The target is a methyltransferase from a viral metagenome.

Target sequence: MKMEGQYTFNNWYIPQRMMDGINRYLDYGVIPGGFLQAVICNDLMEAACRADIENRNNLPAFVAFFYHHTPSGCWGSQEKMLAWHERGGLTCN

Starting nanobody, numbered sequentially along the chain: QVQLQESGGGLVQAGGSLRLSCAASGSIPNFFLMGWYRQAPGKLRELVAAITFTGVAKYADSVKGRFTISRDNAKNTVYLQMNSLKAEDTAVYYCNARASSRLRDYEYWGQGTQVTVSS

Here is the predicted structure of the unmutated complex.
């Protein structure tokens, strides 16, 4: 199911309610809640266990979003997440 | 191979408006960031505005409230609406895009478009 302005990947989507946390992380480096941390840190088991039903059913969209549409340095491990946080995200100046 | 082509530059009177466009062509990757830089003669190239894939925008202090960045992901195009133009906005404006592919980041630049603001 797709809504206008919503990220989709095949038949999966990122629920729009999750986008504020994703955007704060990307733009300012604000560490999100446990589910998104698990996705960002590439921790499949933790992501699946922390996800509510809607997020679990759409986990591939979260993965595809970070893989395809975000800087390579902002995801993949806890070390990368913490470094992204310390730099303050995509903030320039 | 990606090429960025700017358009919409030109001569405009102070207080006027221009809209810049930058379209990507070639083997177009997924750009996580698109934006505009400018360089006036004798000065360093500076960021004007940038916008993420999801539409989050950042602006230089000198253009906040006057310029608006937007992007059309389906057309791989970024726009800069420049209102209330001043002489100090005179510069060559460069399109910039950054993409991630196979865990590597790539940066692309356009050739630039001249914006001249006359009194």
């Amino acid at each position: 199911m797709k809504m206008e302005g919503q990220y989709t990947f095949n038949n999966w989507y990122i629920p729009q309610r999750m986008m504020d946390g994703i955007n704060r992380y990307l733009d300012y480096g604000v560490i999100p809640g446990g589910f998104l941390q698990a996705v960002i840190c590439n921790d499949l088991m933790e992501a699946a266990c922390r996800a509510d039903i809607e997020n679990r059913n759409n986990l591939p969209a979260f993965v595809a979003f970070f893989y395809h549409h975000t800087p390579s340095g902002c995801w993949g491990s806890q070390e990368k997440m913490l470094a992204w946080h310390e730099r303050g995200g995509l903030t320039c100046n | 191979q990606v090429q960025l082509q700017e358009s919409g530059g030109g001569l405009v009177q102070a207080g006027g408006s221009l809209r810049l466009s930058c379209a990507a062509s070639g083997s177009i990757p997924n750009f996580f960031l698109m934006g505009w830089y400018r360089q006036a003669p004798g000065k360093l190239r500076e960021l004007v505005a940038a916008i993420t894939f999801t539409g989050v925008a950042k602006y230089a202090d000198s253009v906040k409230g006057r310029f608006t960045i937007s992007r059309d992901n389906a057309k791989n195009t970024v726009y800069l609406q420049m209102n209330s133009l001043k002489a100090e906005d005179t510069a060559v404006y460069y399109c910039n895009a950054r993409a991630s592919s196979r865990l590597r980041d790539y940066e692309y630049w356009g050739q630039g478009t001249q914006v001249t603001v006359s009194s």

All structures and binding outcomes here are computed predictions, not laboratory measurements.

## Variant 1

What does Asp105Thr, in CDR3 of the starting nanobody, do to binding?

Result: Predicted binding is weaker. Asp105 hydrogen-bonds to both the backbone and the side chain of target Ser72, whereas the variant cannot be placed reliably on the target. The shorter, uncharged threonine probably cannot reproduce the carboxylate's bonds. The starting design remains the current lead.

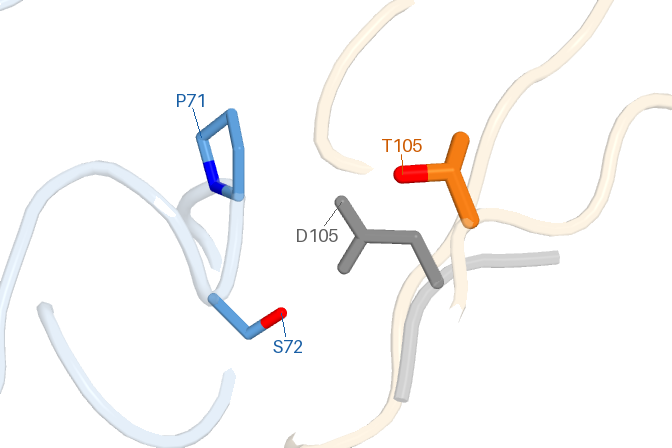
Asp105Thr beside target Pro71 and Ser72, with the old side chain gray, the new one orange and target residues blue. Only one of the repeated predictions is pictured each time, with dashes for its possible hydrogen bonds; the text goes by what most predictions agree on, which may be fewer bonds.

## Variant 2

How does Thr52Asn + Phe53Met + Ser100Phe, spanning CDR2 and CDR3, fare?

Result: The combination is expected to reduce affinity and is dropped. In the current lead, Phe53 rests against target Tyr7 and His69, while Thr52 grazes target Leu90 and Ser100 skims target Thr70 to Ser72. No dependable binding mode emerges afterward. Losing a ring at 53 or adding bulk at 100 could be responsible, but the effects cannot be separated.

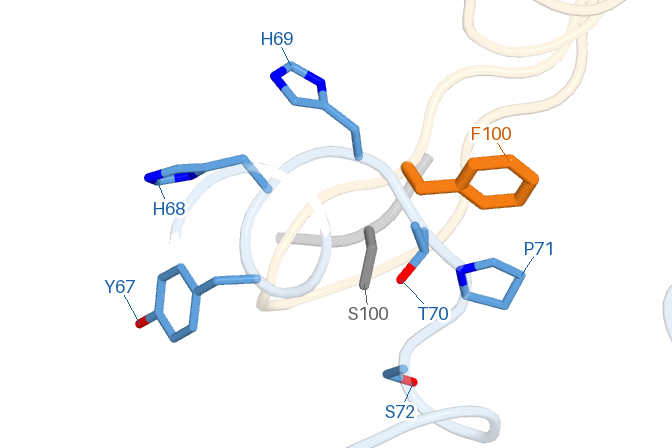
Ser100Phe with target residues Tyr67 through Ser72.

## Variant 3

What follows from Arg104Phe in CDR3?

Result: It is predicted to be deleterious, so arginine stays. Arg104 only brushes target Ser72, yet with phenylalanine the modelled complex becomes uncertain. So slight a contact does not explain the loss.

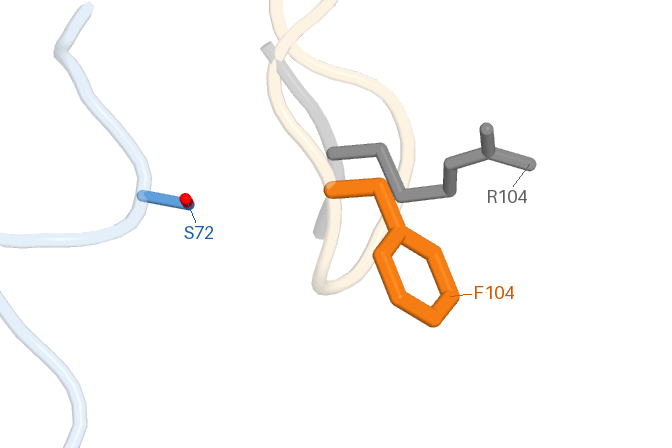
Arg104Phe near target Ser72.

## Variant 4

Phe32His exchanges one ring for another in CDR1. What is the effect?

Result: The exchange is expected to hurt and is not kept. Phe32 lies against target His69, Thr70 and Pro71, and the histidine variant finds no convincing fit. A more polar ring may be a poorer partner for the nonpolar face of the proline.

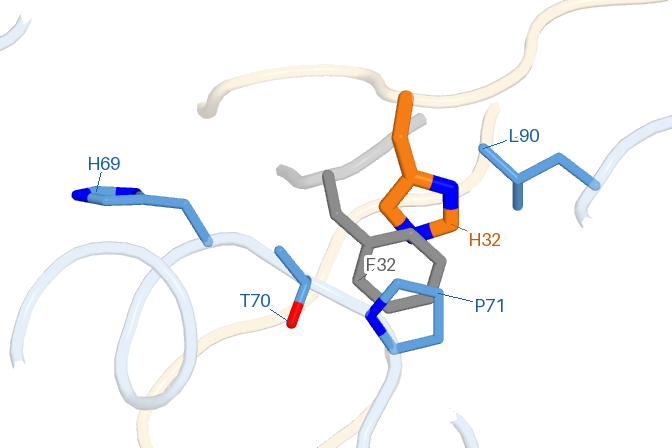
Phe32His among target His69, Thr70, Pro71 and Leu90.

## Variant 5

What happens with Phe32Ser + Thr54Lys + Asp105Ser, one mutation in each CDR?

Result: Predicted binding is much weaker, and the current lead stands. Thr54 originally contacts target Met19 and Phe65 and hydrogen-bonds to target Asn23. The variant puts a long, charged chain there while removing the ring at 32 and the carboxylate at 105. Its position on the target is unresolved, and any of these changes could contribute.

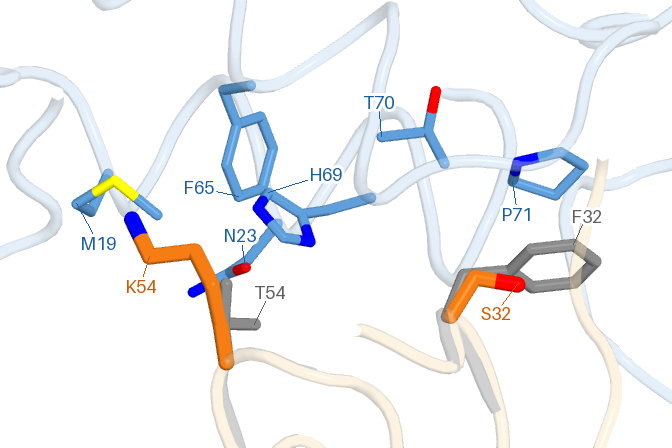
Thr54Lys and Phe32Ser, overlaid on the earlier pose, with target Met19, Asn23, Phe65 and His69 to Pro71.

## Variant 6

How does Phe32Ile + Phe53Asn + Leu103Tyr compare with the current lead?

Result: This set is expected to reduce affinity and is discarded. Leu103, in CDR3, sits against target Tyr67 and Trp75, and both binder phenylalanines touch target His69. The mutations alter all of these hydrophobic side chains at once, and without a trustworthy model of the new complex none can be singled out.

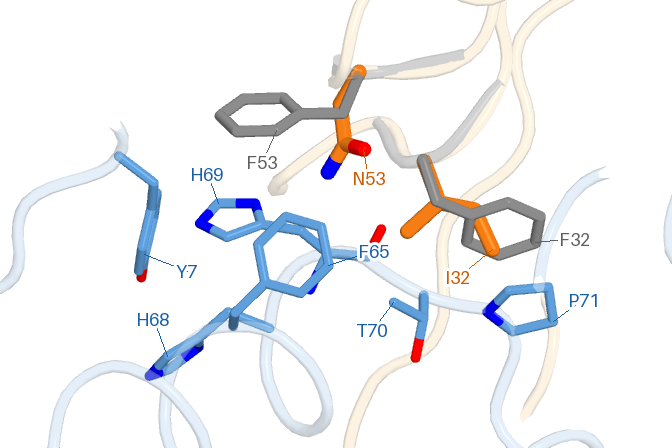
Phe32Ile and Phe53Asn, overlaid on the earlier pose, with target Tyr7, Phe65 and His68 to Pro71.

## Variant 7

Does Asn30Ser + Thr54Ile + Leu103Phe change predicted binding?

Result: It is predicted to be deleterious, leaving the starting design in place. Asn30, in CDR1, leans on target His68 and His69, but the variant's contacts cannot be assigned reliably. Isoleucine lacks the hydroxyl that Thr54 can offer target Asn23, and phenylalanine adds bulk near target Tyr67 and Trp75. Both are only possible causes.

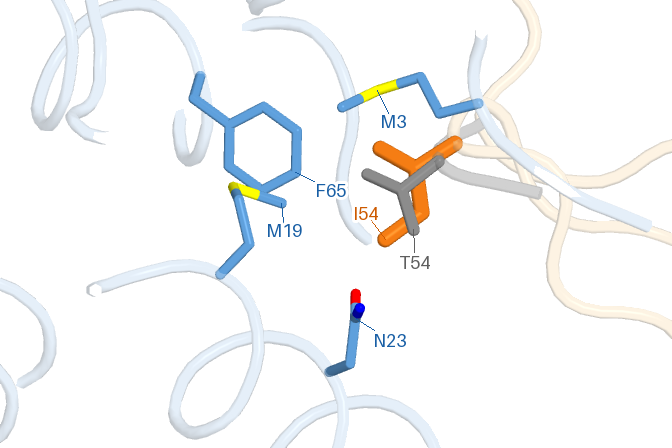
Thr54Ile with target Met3, Met19, Asn23 and Phe65.

## Variant 8

Thr54Ser removes a methyl group from CDR2. What does that do?

Result: It is expected to enhance affinity, and this variant becomes the current lead. The nanobody shifts on the target. Residue 54 leaves target Met19 and Phe65, rests against target Asn23 and hydrogen-bonds to target Asp27. Binder Thr52 also gains a hydrogen bond to that aspartate and settles against target Leu90.

In exchange, binder Phe53 loses target Tyr7 and His69, and binder Asn30 loosens from that histidine. The smaller side chain plausibly permits a pose in which neighboring hydroxyls share the target's carboxylate.

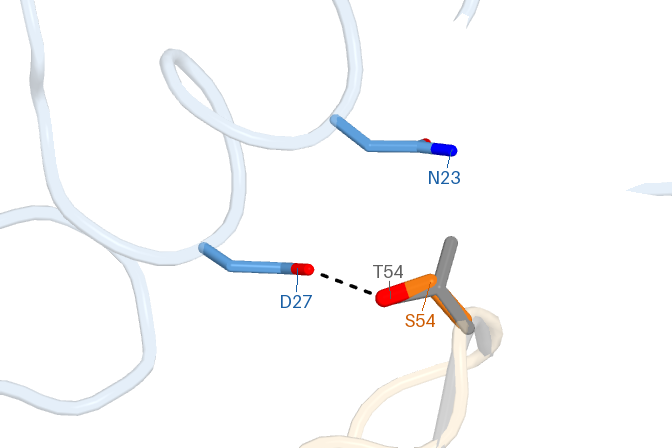
Thr54Ser with target Asn23 and Asp27, the old binder overlaid on the new pose.

## Variant 9

With Ser54 in place, what is the effect of Asn30Asp?

Result: Predicted binding is weaker, so asparagine stays. Asn30 now only grazes target His69, whereas aspartate hydrogen-bonds to it, touches target Met1 and bonds to that residue's backbone. These added contacts do not explain the outcome, though the cost of partly burying a charge might.

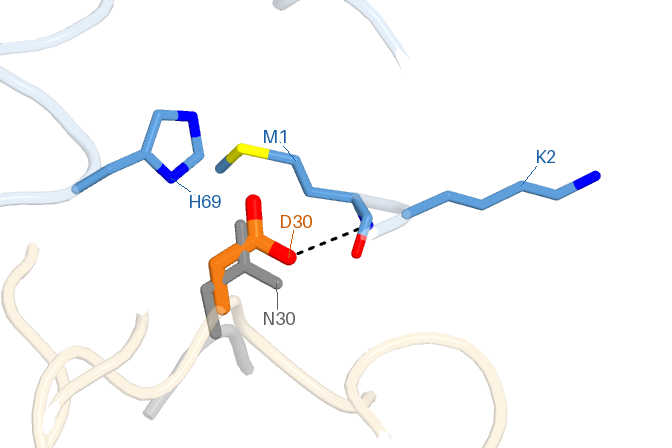
Asn30Asp beside target Met1, Lys2 and His69.

## Variant 10

How does the interface respond to Ser54Glu?

Result: The mutation is expected to reduce affinity sharply and is rejected. Ser54 fits against target Asn23 and bonds to target Asp27, while the glutamate variant has no well-defined placement. A longer, negative side chain probably crowds this site and repels the aspartate.

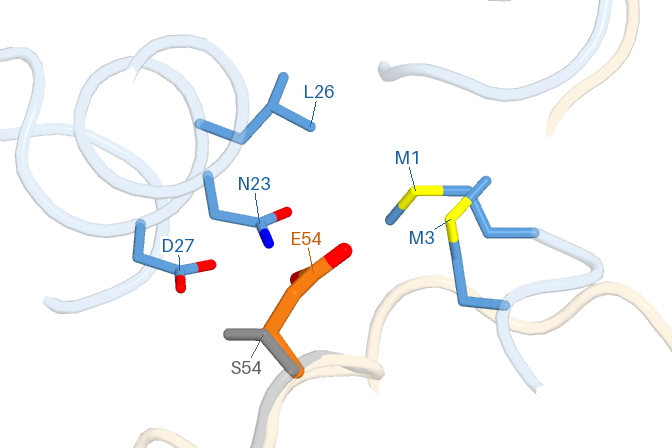
Ser54Glu, overlaid on the earlier pose, with target residues including Asn23, Leu26 and Asp27.

## Variant 11

What does Phe32Ile do on its own?

Result: It is predicted to be neutral, and the current lead keeps phenylalanine. Phe32 covers target Thr70, Pro71 and Leu90, of which isoleucine retains only the leucine. Other contacts rearrange: binder Lys58 and Ser101 gain hydrogen bonds to the target backbone, for example, while binder Ser100 loses one. These trades may cancel, and in this pose a nonpolar side chain seems sufficient at 32.

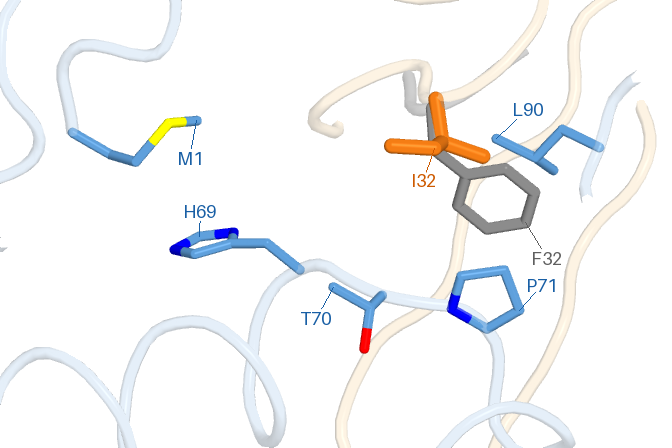
Phe32Ile with target Met1, His69, Thr70, Pro71 and Leu90.

## Variant 12

What comes of Ser101Tyr + Leu103Gly + Arg104Lys, all in CDR3?

Result: Predicted binding is stronger, and all three mutations pass into the current lead. Leu103's packing against target Tyr67 and Trp75 gives way to a backbone-to-backbone hydrogen bond between Gly103 and that tyrosine. Binder Arg102 adds packing and a backbone hydrogen bond to the same residue, and binder Ser100 closes onto target Thr70.

Tyr101 merely brushes target His68, where serine had no lasting contact, and Lys104 loses arginine's faint touch on target Ser72. Glycine's flexibility may let the loop lie closer, but no variant isolates its contribution.

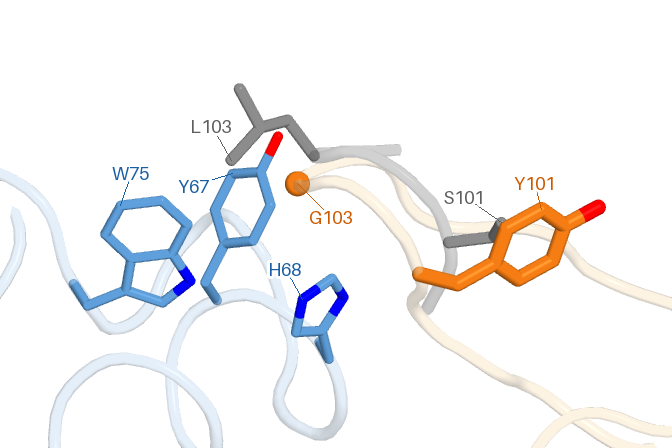
Leu103Gly and Ser101Tyr with target Tyr67, His68 and Trp75.

## Variant 13

How does Val56Pro in CDR2 affect binding?

Result: It is predicted to be beneficial and joins the current lead. Val56 touches target Asp27, Tyr28 and Thr91, and proline keeps only the aspartate and tyrosine, so contacts alone do not account for the gain. Proline restricts the backbone and may hold the loop in a shape suited to binding.

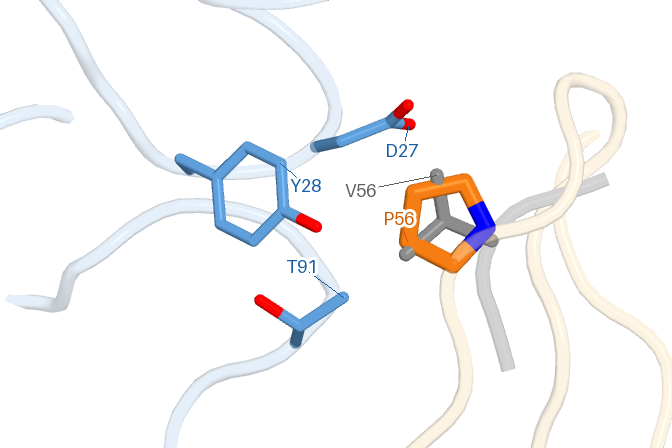
Val56Pro beside target Asp27, Tyr28 and Thr91.

## Variant 14

What is the outcome of Phe32Gln + Lys58Arg + Tyr101Arg?

Result: The trio is expected to hurt considerably and is not adopted. Gln32 hydrogen-bonds to the backbone of target His69 and still meets target Pro71, but gives up phenylalanine's contacts with target Thr70 and Leu90. In CDR2, Lys58 bonds to the backbone of target Leu90 and Cys92, and arginine keeps only the latter bond. Residue 101 stays peripheral. Lost nonpolar packing and the lost bond are plausible causes, though their shares are unknown.

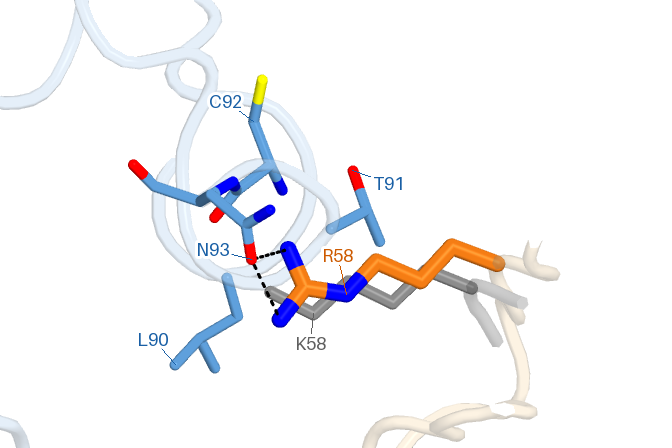
Lys58Arg alongside target Leu90 through Asn93.

## Variant 15

Glu107Ser removes a charge from CDR3. What follows?

Result: Predicted binding is essentially unchanged, and glutamate stays. Neither side chain makes a persistent contact with the target, which probably explains the indifference.

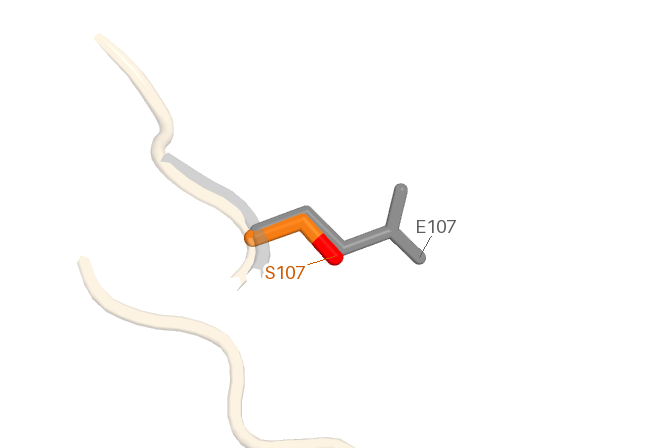
Glu107Ser, with no target residue near enough to draw.

## Variant 16

Ile28Glu adds a charge to CDR1. How does it fare?

Result: It is predicted to be neutral and is not carried forward. Neither residue engages the target steadily. Nearby, binder Asn30 gains a hydrogen bond to the backbone of target Met1, without evident benefit.

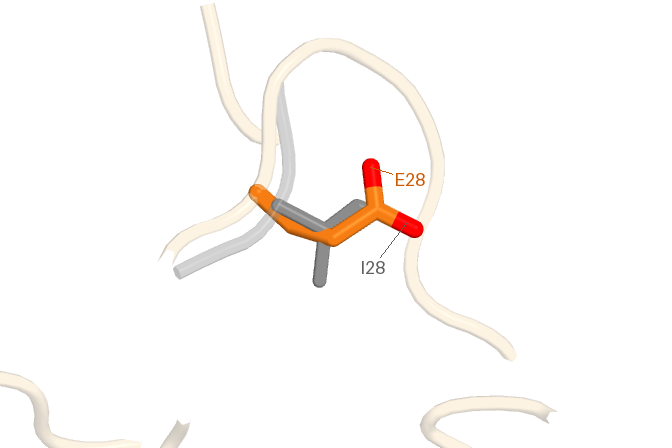
Ile28Glu, with no target residue within drawing range.

## Variant 17

Asp105Glu keeps the charge and lengthens the side chain. What is the effect?

Result: It is expected to reduce affinity, so aspartate stays. Glutamate preserves the contact with target Pro71 and the bond to the backbone of target Ser72, but loses the packing on that serine and the bond to its hydroxyl. Together with Asp105Thr, this suggests that the site needs a carboxylate at aspartate's particular reach.

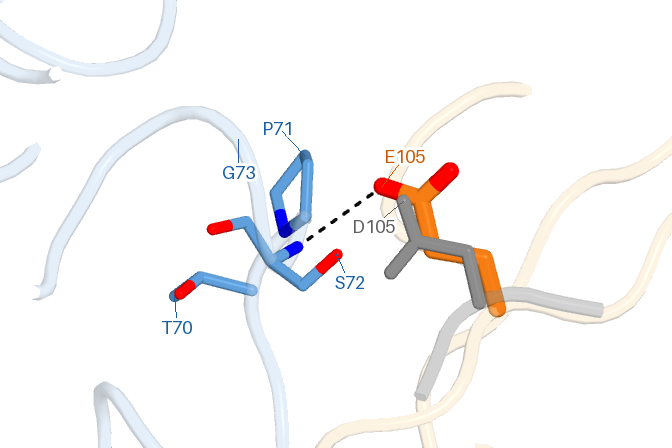
Asp105Glu with target Thr70 through Gly73.

## The best design

The best design is variant 13, which carries Thr54Ser + Val56Pro + Ser101Tyr + Leu103Gly + Arg104Lys. Its predicted binding is much stronger than that of the starting nanobody, and its interface is modelled with confidence.

Final sequence: QVQLQESGGGLVQAGGSLRLSCAASGSIPNFFLMGWYRQAPGKLRELVAAITFSGPAKYADSVKGRFTISRDNAKNTVYLQMNSLKAEDTAVYYCNARASYRGKDYEYWGQGTQVTVSS

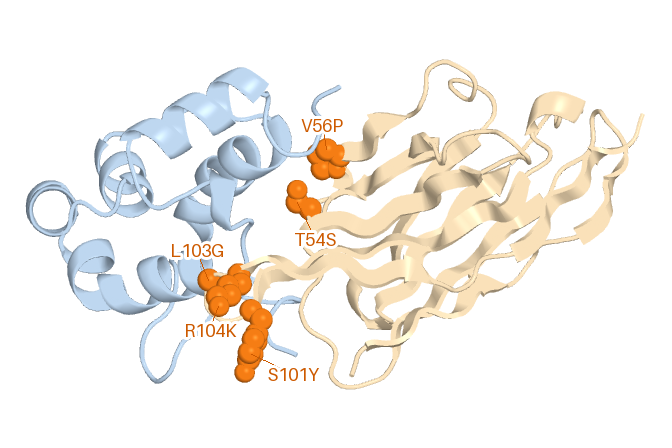
The final complex, with the target pale blue, the binder pale orange and side chains that differ from the start as orange spheres.

## What this target wants from a binder

In CDR2, the predictions favor small hydroxyl side chains, Thr52 and Ser54, that hydrogen-bond to target Asp27. Beside them, binder Pro56 rests on target Asp27 and Tyr28, and binder Lys58 reaches the backbone of target Leu90 and Cys92.

In CDR1, they favor a hydrophobic residue at 32. Phenylalanine spans target Thr70, Pro71 and Leu90, and isoleucine does about as well when tried alone with Ser54 present. Binder Asn30 and, from CDR2, Phe53 both contact target Met3.

In CDR3, they favor Asp105 bonded to target Ser72, Ser100 against target His69 and Thr70, and backbone hydrogen bonds from Arg102 and Gly103 to target Tyr67. Binder positions 28 and 107 lie off the interface and tolerate the changes tried.

The predictions argue against polar replacements at binder position 32, large or charged side chains at 54, aspartate at 30, phenylalanine at 104, and changing the length or charge of Asp105. Extra contacts alone are a poor guide here, since fit and loop shape appear to matter more.